Biochemist: The target is a transposase family protein from Eubacteriales, possibly a single domain of it: MFNFLEMFEKSLGLKEPWKVTKAQFIEENRSVHVYVEADKNAEYPCPECNKMCKRYDYEDKERTWRHADVMLYPCFVHCMMPTVKCEEHGINVTDAPWESINPLP

The starting nanobody, numbered sequentially along its chain, is: QVQLVESGGGLVQAGGSLRLSCAASGANSNPYLMTWFRQAPGKEREFVAAVFRSGSNPTYLPSVKGRFTISRDNAKNTVYLQMSSLKPEDTAVYYCGGITEDDDDGLVLYMYWGQGTQVTVSS

Predicted structure:
Amino acid sequence: MFNFLEMFEKSLGLKEPWKVTKAQFIEENRSVHVYVEADKNAEYPCPECNKMCKRYDYEDKERTWRHADVMLYPCFVHCMMPTVKCEEHGINVTDAPWESINPLP
Amino acid sequence: QVQLVESGGGLVQAGGSLRLSCAASGANSNPYLMTWFRQAPGKEREFVAAVFRSGSNPTYLPSVKGRFTISRDNAKNTVYLQMSSLKPEDTAVYYCGGITEDDDDGLVLYMYWGQGTQVTVSS
Repeated sequence: MFNFLEMFEKSLGLKEPWKVTKAQFIEENRSVHVYVEADKNAEYPCPECNKMCKRYDYEDKERTWRHADVMLYPCFVHCMMPTVKCEEHGINVTDAPWESINPLP
Repeated sequence: QVQLVESGGGLVQAGGSLRLSCAASGANSNPYLMTWFRQAPGKEREFVAAVFRSGSNPTYLPSVKGRFTISRDNAKNTVYLQMSSLKPEDTAVYYCGGITEDDDDGLVLYMYWGQGTQVTVSS
């Protein structure tokens, strides 16, 4: 037996504090949806300077990315992105780790 | 939990045919998505085919499309892979997989694998 969510974590290159919390295949439109969460108690880099900051909040709406196909099914990644408050750059949304490895529009 | 047992592998000459079977048993023995993967020596496991519980919308690796057919018999909790026009490149251990779902929203999905069946295609 293999935890399917761990497969997605490896495919997305996720490490702490990011984890896949659920995934669902949708037969009607032949797609797979993967949901990623960022740990509320973790630090994240400021997108402007990469200084590690405590999480300030989360975005108020879920973002969606088109990821490489999984078993030839279109894959969509969903996440409520954490924000940080940087002393020099203010409040900003953090970068998604999966964007830097294989970004999609 | 689900247990998957593959059978039907063997040695066959290029151009030949084999039918693989995968019997599912245990709790959740009718997975939402049934799959076949294969793994050749020294290579990573690669997706071959998948089919939903409804039997509709099968998906195939492009290199096997038109030669392989996936099907399932939900009454027998069995998935099949009919392979024809076999090539030496199809030589691999073939694994049956199933993806089960929780009934509740916020589902955690589990994938189950069989122990595999060897297919060897001689030139």

Structural biologist: All the structures and binding changes here are computed predictions, not measurements.

Biochemist: Is binding lost with Tyr112→Phe in the nanobody's CDR3?

Structural biologist: No, it's predicted to be preserved. Tyr112 rests against target Met1, whereas phenylalanine only grazes it, so that contact seems to matter little. The starting design remains the baseline.

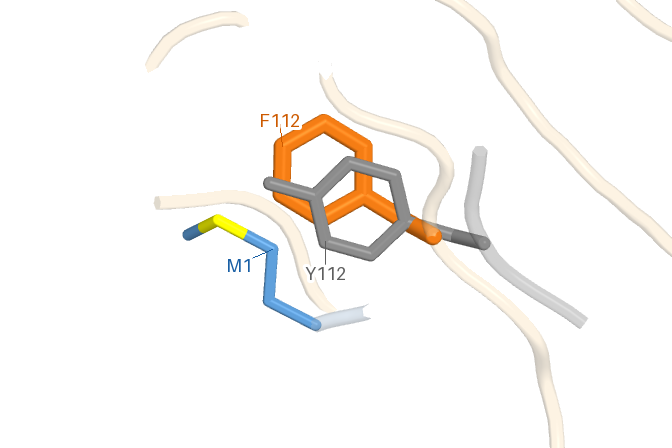
Tyr112→Phe beside target Met1, with the old side chain gray, the new one orange and target residues blue. Throughout, dashed lines are the polar contacts of just the one model drawn; the text follows the consensus of the predictions, so the two can differ.

Biochemist: Does Tyr32→Glu in CDR1 help, hinder, or neither?

Structural biologist: Neither, really, in the prediction. Tyr32 lies against target Phe25 and hydrogen-bonds to the backbone of target Glu27. Glutamate gives up both and puts like charges close together. The contacts don't explain why that is tolerated. The baseline stays.

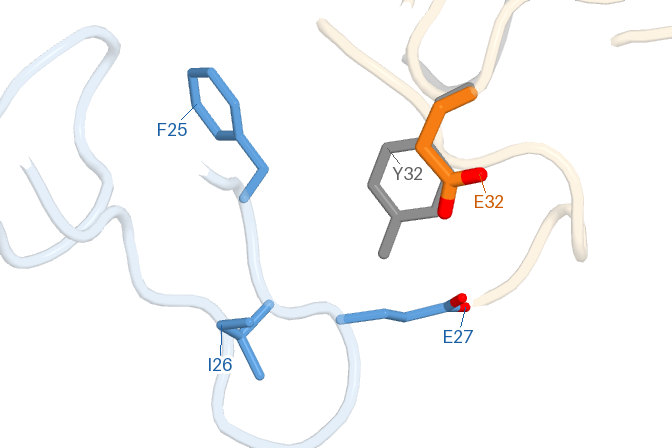
Tyr32→Glu with target Phe25, Ile26 and Glu27.

Biochemist: Would Thr35→Tyr in CDR1 and Phe52→Trp in CDR2 leave it binding any differently?

Structural biologist: Yes, far more strongly, by prediction. Tyr35 meets target Met71, as threonine does. Phe52 touches target Glu27 and Tyr73; tryptophan also reaches Phe25, Ile26 and Arg30, and hydrogen-bonds to Tyr73. The binder's Ala50 gains a backbone hydrogen bond to target Tyr73, while its Tyr32 and Thr59 lose their hydrogen bonds. The larger rings plausibly cover this partly hydrophobic surface better, though I can't divide the credit. Both enter the baseline.

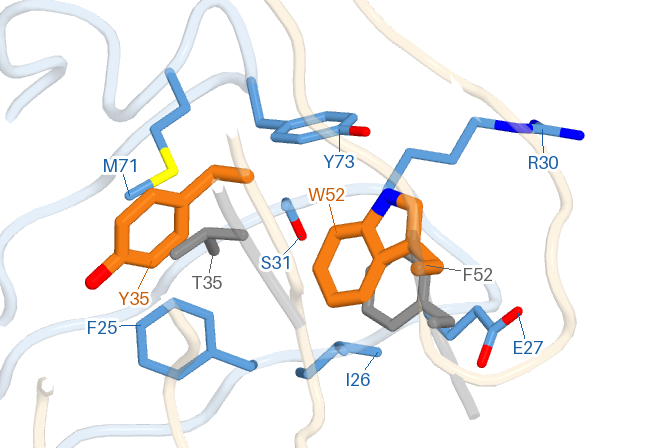
Phe52→Trp and Thr35→Tyr with target Phe25, Ile26, Glu27, Arg30, Met71 and Tyr73.

Biochemist: How do Tyr32→Arg and, in CDR3, Asp105→Tyr compare with that baseline?

Structural biologist: The variant probably underperforms it in predicted binding. Arginine keeps little of tyrosine's contact with target Phe25. Asp105 skims target Lys22, while Tyr105 finds no steady partner. The binder's Leu33 and Ala50 also lose interactions around target Met71 and Tyr73, which may contribute. Neither change is kept.

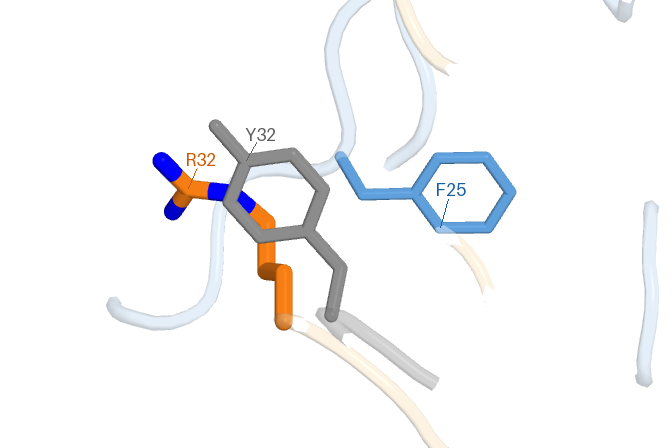
Tyr32→Arg beside target Phe25.

Biochemist: Is binding lost with Leu33→Phe, Trp52→Asn and Leu109→Tyr, one in each CDR?

Structural biologist: Yes, predicted binding falls sharply, with no reliable placement of the nanobody. In the baseline, all three residues touch target Phe25, and Leu109 also shares a backbone hydrogen bond with target Phe4. Enlarging both leucines while removing the tryptophan ring may spoil that hydrophobic cluster. The baseline stands.

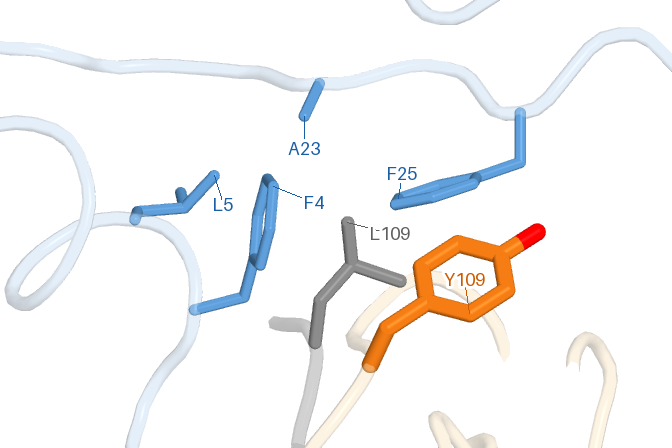
Leu109→Tyr, with the variant laid onto the earlier design's pose, near target Phe4, Leu5, Ala23 and Phe25.

Biochemist: What's your verdict on Tyr35→Phe with Leu107→Asp in CDR3?

Structural biologist: A predicted hindrance, so both are dropped. Phe35 still meets target Met71, but Asp107 largely loses leucine's contact with target Lys22, despite the opposite charges. The backbone bond from the binder's Ala50 to target Tyr73 also goes. Lysine's hydrocarbon stem may prefer a nonpolar neighbor, or the missing hydroxyl may matter.

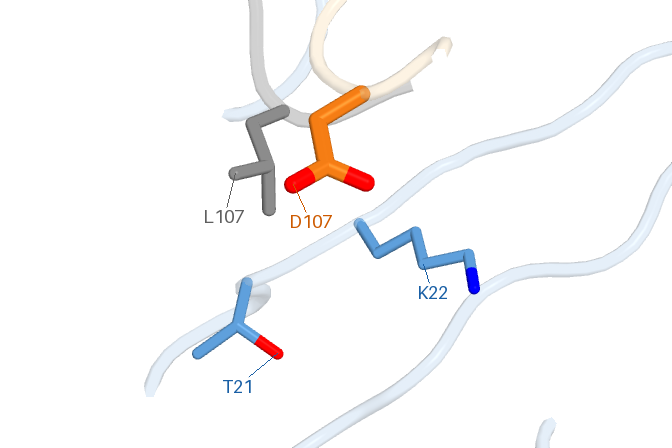
Leu107→Asp with target Thr21 and Lys22.

Biochemist: Would Ile99→Val and Met111→Phe, both in CDR3, alter binding?

Structural biologist: Yes, it's modelled as far weaker. Valine keeps isoleucine's contact with target Phe25. Phe111 touches target Phe2, Phe4 and Met71, but loses methionine's contact with Met7 and its backbone hydrogen bond to Phe2. The binder's Ala50 and Trp52 lose their bonds to target Tyr73 too. A rigid ring may fit worse than flexible methionine, though valine could share the blame. The baseline holds.

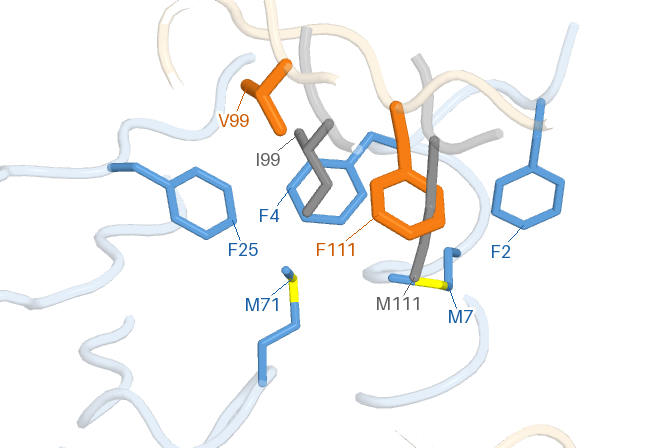
Met111→Phe and Ile99→Val with target Phe2, Phe4, Met7, Phe25 and Met71.

Biochemist: Evaluate Tyr32→Leu against the baseline.

Structural biologist: It probably binds better, going by the prediction, and becomes the baseline. Leucine sits against target Phe25 as tyrosine does, and the binder's Tyr110 gains contact with target Asn3. A compact hydrophobic side chain may suit that ring, but the contacts hardly explain the gain.

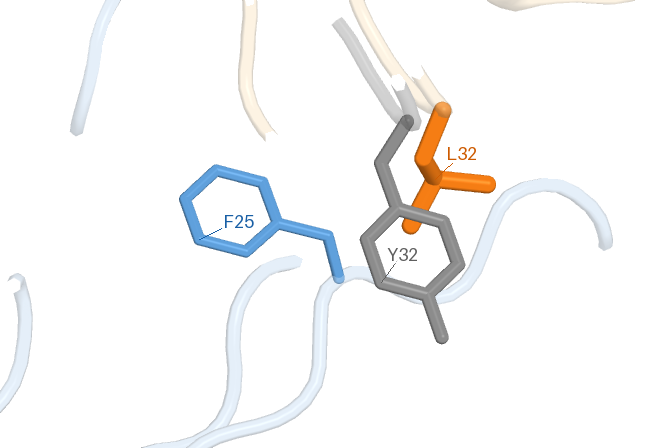
Tyr32→Leu beside target Phe25.

Biochemist: Is binding lost with Leu33→Met?

Structural biologist: No, it's expected to hold about level. Methionine keeps leucine's contacts with target Phe25 and Tyr73, though not Met71. A similarly sized hydrophobic residue appears adequate here. The baseline keeps leucine.

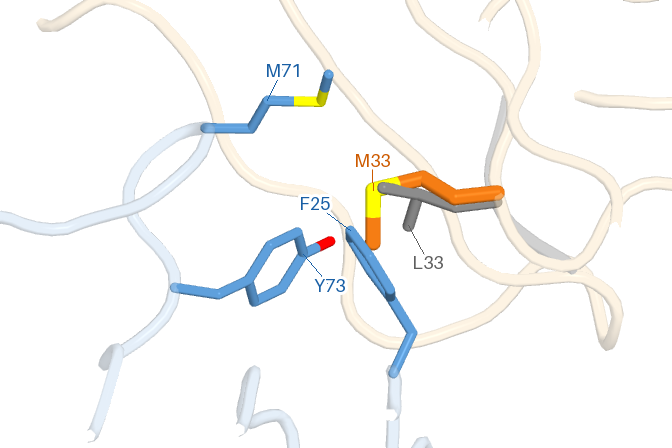
Leu33→Met with target Phe25, Met71 and Tyr73.

Biochemist: Are Ala50→Gly in CDR2, plus Gly106→Pro and Leu107→Tyr in CDR3, a help or a hindrance?

Structural biologist: A predicted help, and all three join the baseline. Tyr107 keeps leucine's contact with target Lys22, adds Gln24, and takes over Gly106's backbone hydrogen bond to target Ala23. Proline, which has no amide hydrogen, only brushes Ala23. Gly50 gives up most of alanine's hold on target Met71 and Tyr73, and the binder's Trp52 and Ser56 lose hydrogen bonds. A better-seated CDR3, perhaps stiffened by proline, may outweigh those losses, but no change is isolated.

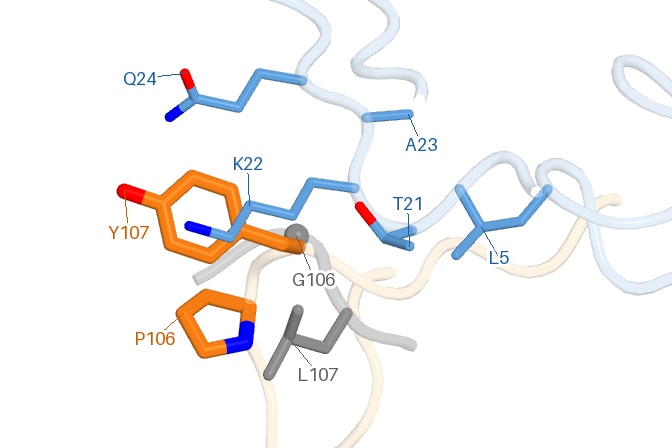
Leu107→Tyr and Gly106→Pro with target Lys22, Ala23 and Gln24.

Biochemist: Would it bind differently with Gly50→Tyr and Ser54→Lys in CDR2, plus Met111→Tyr?

Structural biologist: Yes, far more weakly in the prediction, so the baseline stays. Tyr50 adds contacts with target Met71, Leu72 and Tyr73. Lys54 touches target Glu27 but lacks serine's hydrogen bond. Tyr111 hydrogen-bonds to the backbone of target Phe2 and Asn3, but loses methionine's backbone pairing with Phe2 and its reach to Met7 and Met71. The added bulk may displace better interactions.

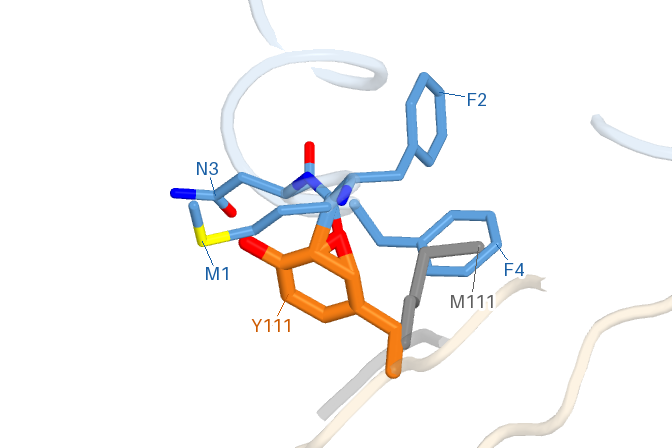
Met111→Tyr, with the old binder laid onto the new pose, near target Met1, Phe2, Asn3 and Phe4.

Biochemist: How does Leu109→Thr measure up?

Structural biologist: Its predicted binding probably falls short of the baseline's, so leucine stays. Both residues touch target Phe25 and pair with the backbone of target Phe4. Threonine adds a hydrogen bond to target Ala23's backbone but loses leucine's snug contact with Ala23 and Gln24. Hydrophobic filling seems worth more here than that bond.

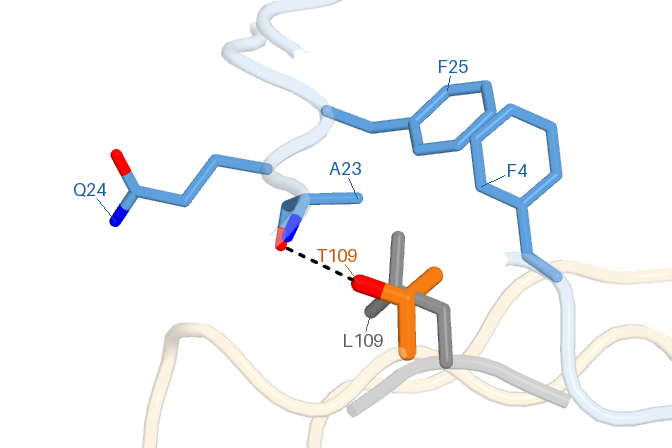
Leu109→Thr with target Phe4, Ala23, Gln24 and Phe25.

Biochemist: Is binding lost with Tyr107→Phe?

Structural biologist: No, it's computed to be about the same. Phenylalanine keeps the contacts with target Lys22 and Gln24 and the backbone bond to Ala23, suggesting the hydroxyl is dispensable. The baseline retains tyrosine.

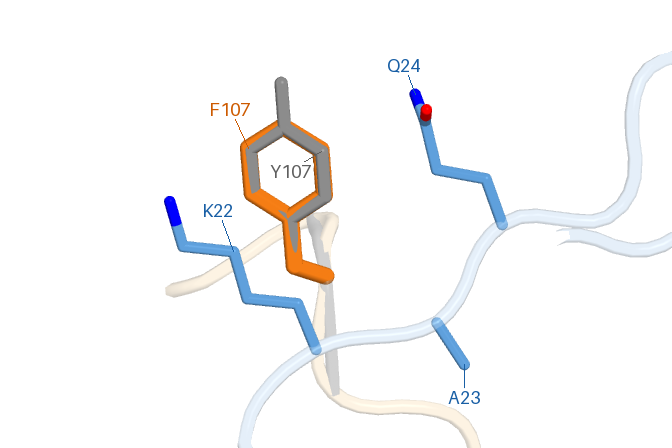
Tyr107→Phe with target Lys22, Ala23 and Gln24.

Biochemist: And your verdict on Trp52→Phe with Tyr107→Arg?

Structural biologist: A large predicted hindrance; neither is kept. Phe52 loses tryptophan's reach to target Ile26. Arg107 keeps the backbone bond to target Ala23, but loses Gln24 and brings positive charge beside target Lys22. Either change could be responsible.

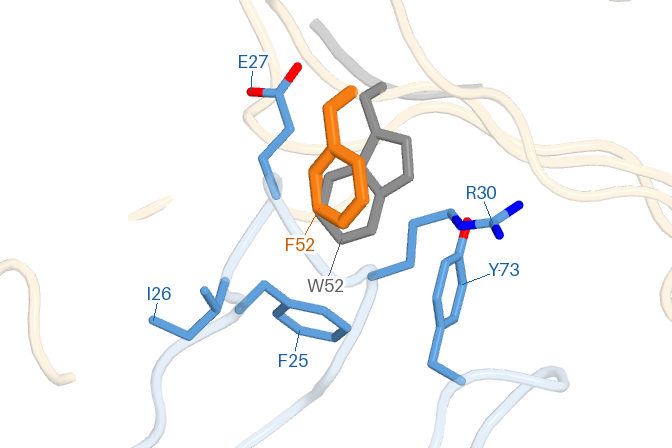
Trp52→Phe with target Phe25, Ile26, Glu27, Arg30 and Tyr73.

Biochemist: Would Trp52→Ile and Ser56→Tyr in CDR2, with Pro106→Met, make a difference?

Structural biologist: Yes, binding is expected to be much weaker. Ile52 no longer reaches target Ile26 or Tyr73, while positions 56 and 106 stay marginal before and after. The binder's Ile99 and Leu109 lose target Phe25, and its Ser54 loses the bond to target Glu27. Tryptophan may help hold that arrangement together, though it isn't changed alone. The baseline remains.

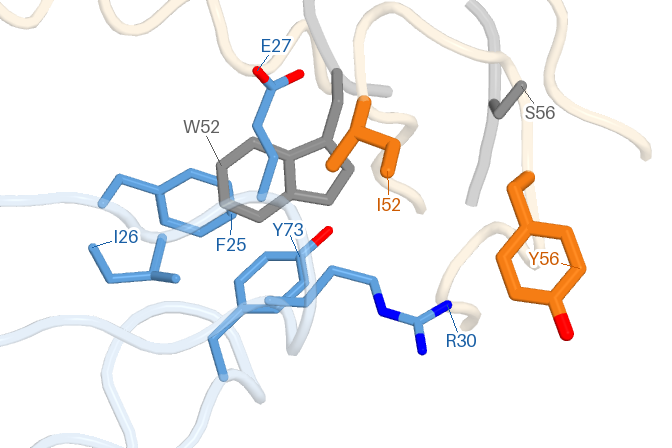
Trp52→Ile and Ser56→Tyr with target Phe25, Ile26, Glu27, Arg30 and Tyr73.

Biochemist: Assess Ile99→Tyr against the baseline.

Structural biologist: It's predicted to do far worse, so isoleucine stays. Tyrosine keeps target Phe25 and adds Phe4 and Met71, but the binder's Phe37 and Met111 lose target Met71, and its Leu109 loses target Gln24. The ring probably crowds out its neighbors.

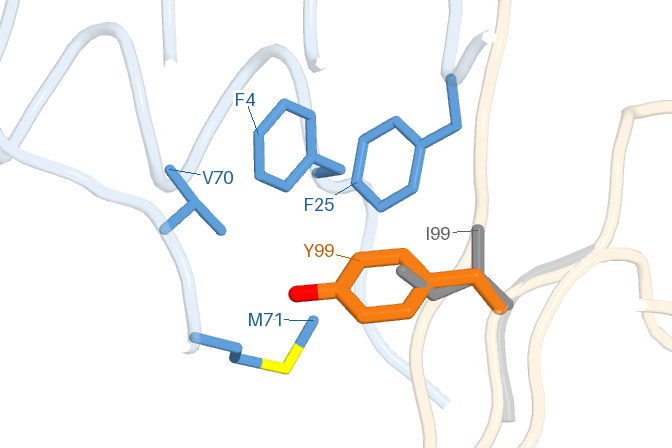
Ile99→Tyr with target Phe4, Phe25, Val70 and Met71.

Biochemist: Is binding lost with Leu33→His and Tyr107→Gly?

Structural biologist: Yes, it declines in the prediction, and both are discarded. Histidine gains a hydrogen bond to target Tyr73 but loses leucine's contact with Phe25. Gly107 keeps the backbone bond to target Ala23, with no side chain to cover Lys22 and Gln24. Both remove nonpolar contact, a plausible cost.

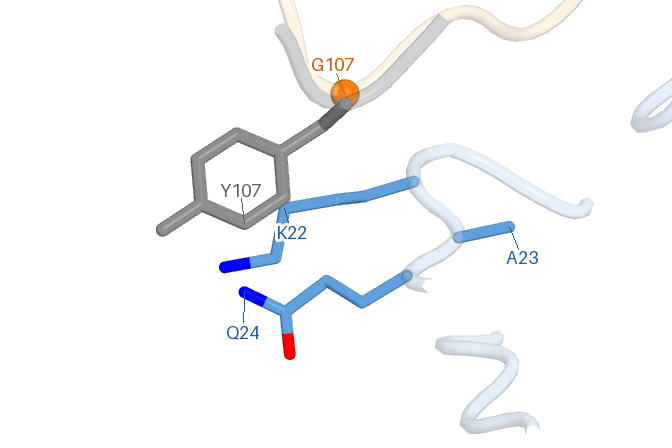
Tyr107→Gly with target Lys22, Ala23 and Gln24.

Biochemist: Do Leu33→Met, Ser54→Asn and Tyr107→Leu together help or hinder?

Structural biologist: They're a severe predicted hindrance, and the modelled complex is too uncertain to read contacts from. Met33 is tolerated alone in an earlier baseline, so suspicion falls on disturbing Ser54's bond to target Glu27, removing the ring beside target Lys22 and Gln24, or the combination. None is kept.

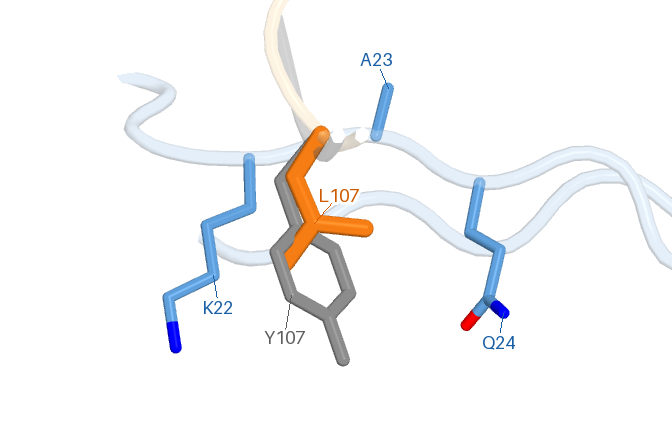
Tyr107→Leu with target Lys22, Ala23 and Gln24.

Biochemist: Which design is best overall?

Structural biologist: The one carrying Tyr32→Leu, Thr35→Tyr, Ala50→Gly, Phe52→Trp, Gly106→Pro and Leu107→Tyr. It's predicted to bind far better than the start, with a confidently modelled interface: QVQLVESGGGLVQAGGSLRLSCAASGANSNPLLMYWFRQAPGKEREFVAGVWRSGSNPTYLPSVKGRFTISRDNAKNTVYLQMSSLKPEDTAVYYCGGITEDDDDPYVLYMYWGQGTQVTVSS

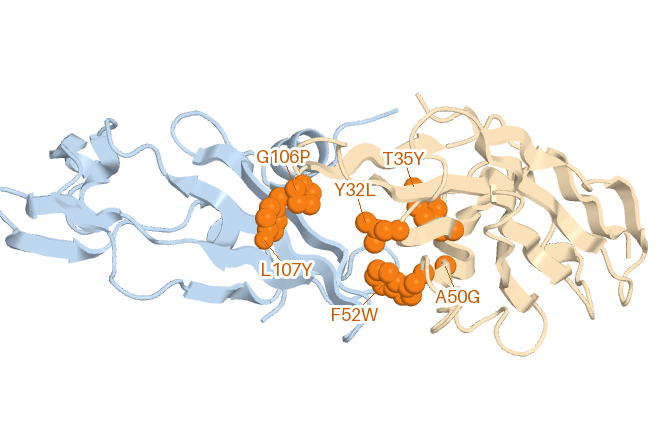
The whole final complex, with the target pale blue, the binder pale orange and side chains that differ from the start as orange spheres.

Biochemist: So what does this target want from a binder?

Structural biologist: The predictions favor medium-sized hydrophobic side chains around target Phe25: leucine at binder positions 32 and 109, leucine or methionine at 33, and isoleucine at 99. Tyr35 and framework Phe37 and Phe47 cover target Met71. Trp52 spans target Phe25 to Tyr73, with Ser54 hydrogen-bonding to target Glu27. In CDR3, the predictions favor an aromatic ring at 107, methionine at 111, and backbone pairing from 107, 109 and 111 to target Ala23, Phe4 and Phe2.

They disfavor tyrosine at 99 and threonine at 109. Less certainly, since those changes come in combinations, they argue against smaller residues at 52, rings at 111, and charged residues or glycine at 107. Extra contacts or hydrogen bonds are no gain in these predictions when they come at the expense of the hydrophobic fit.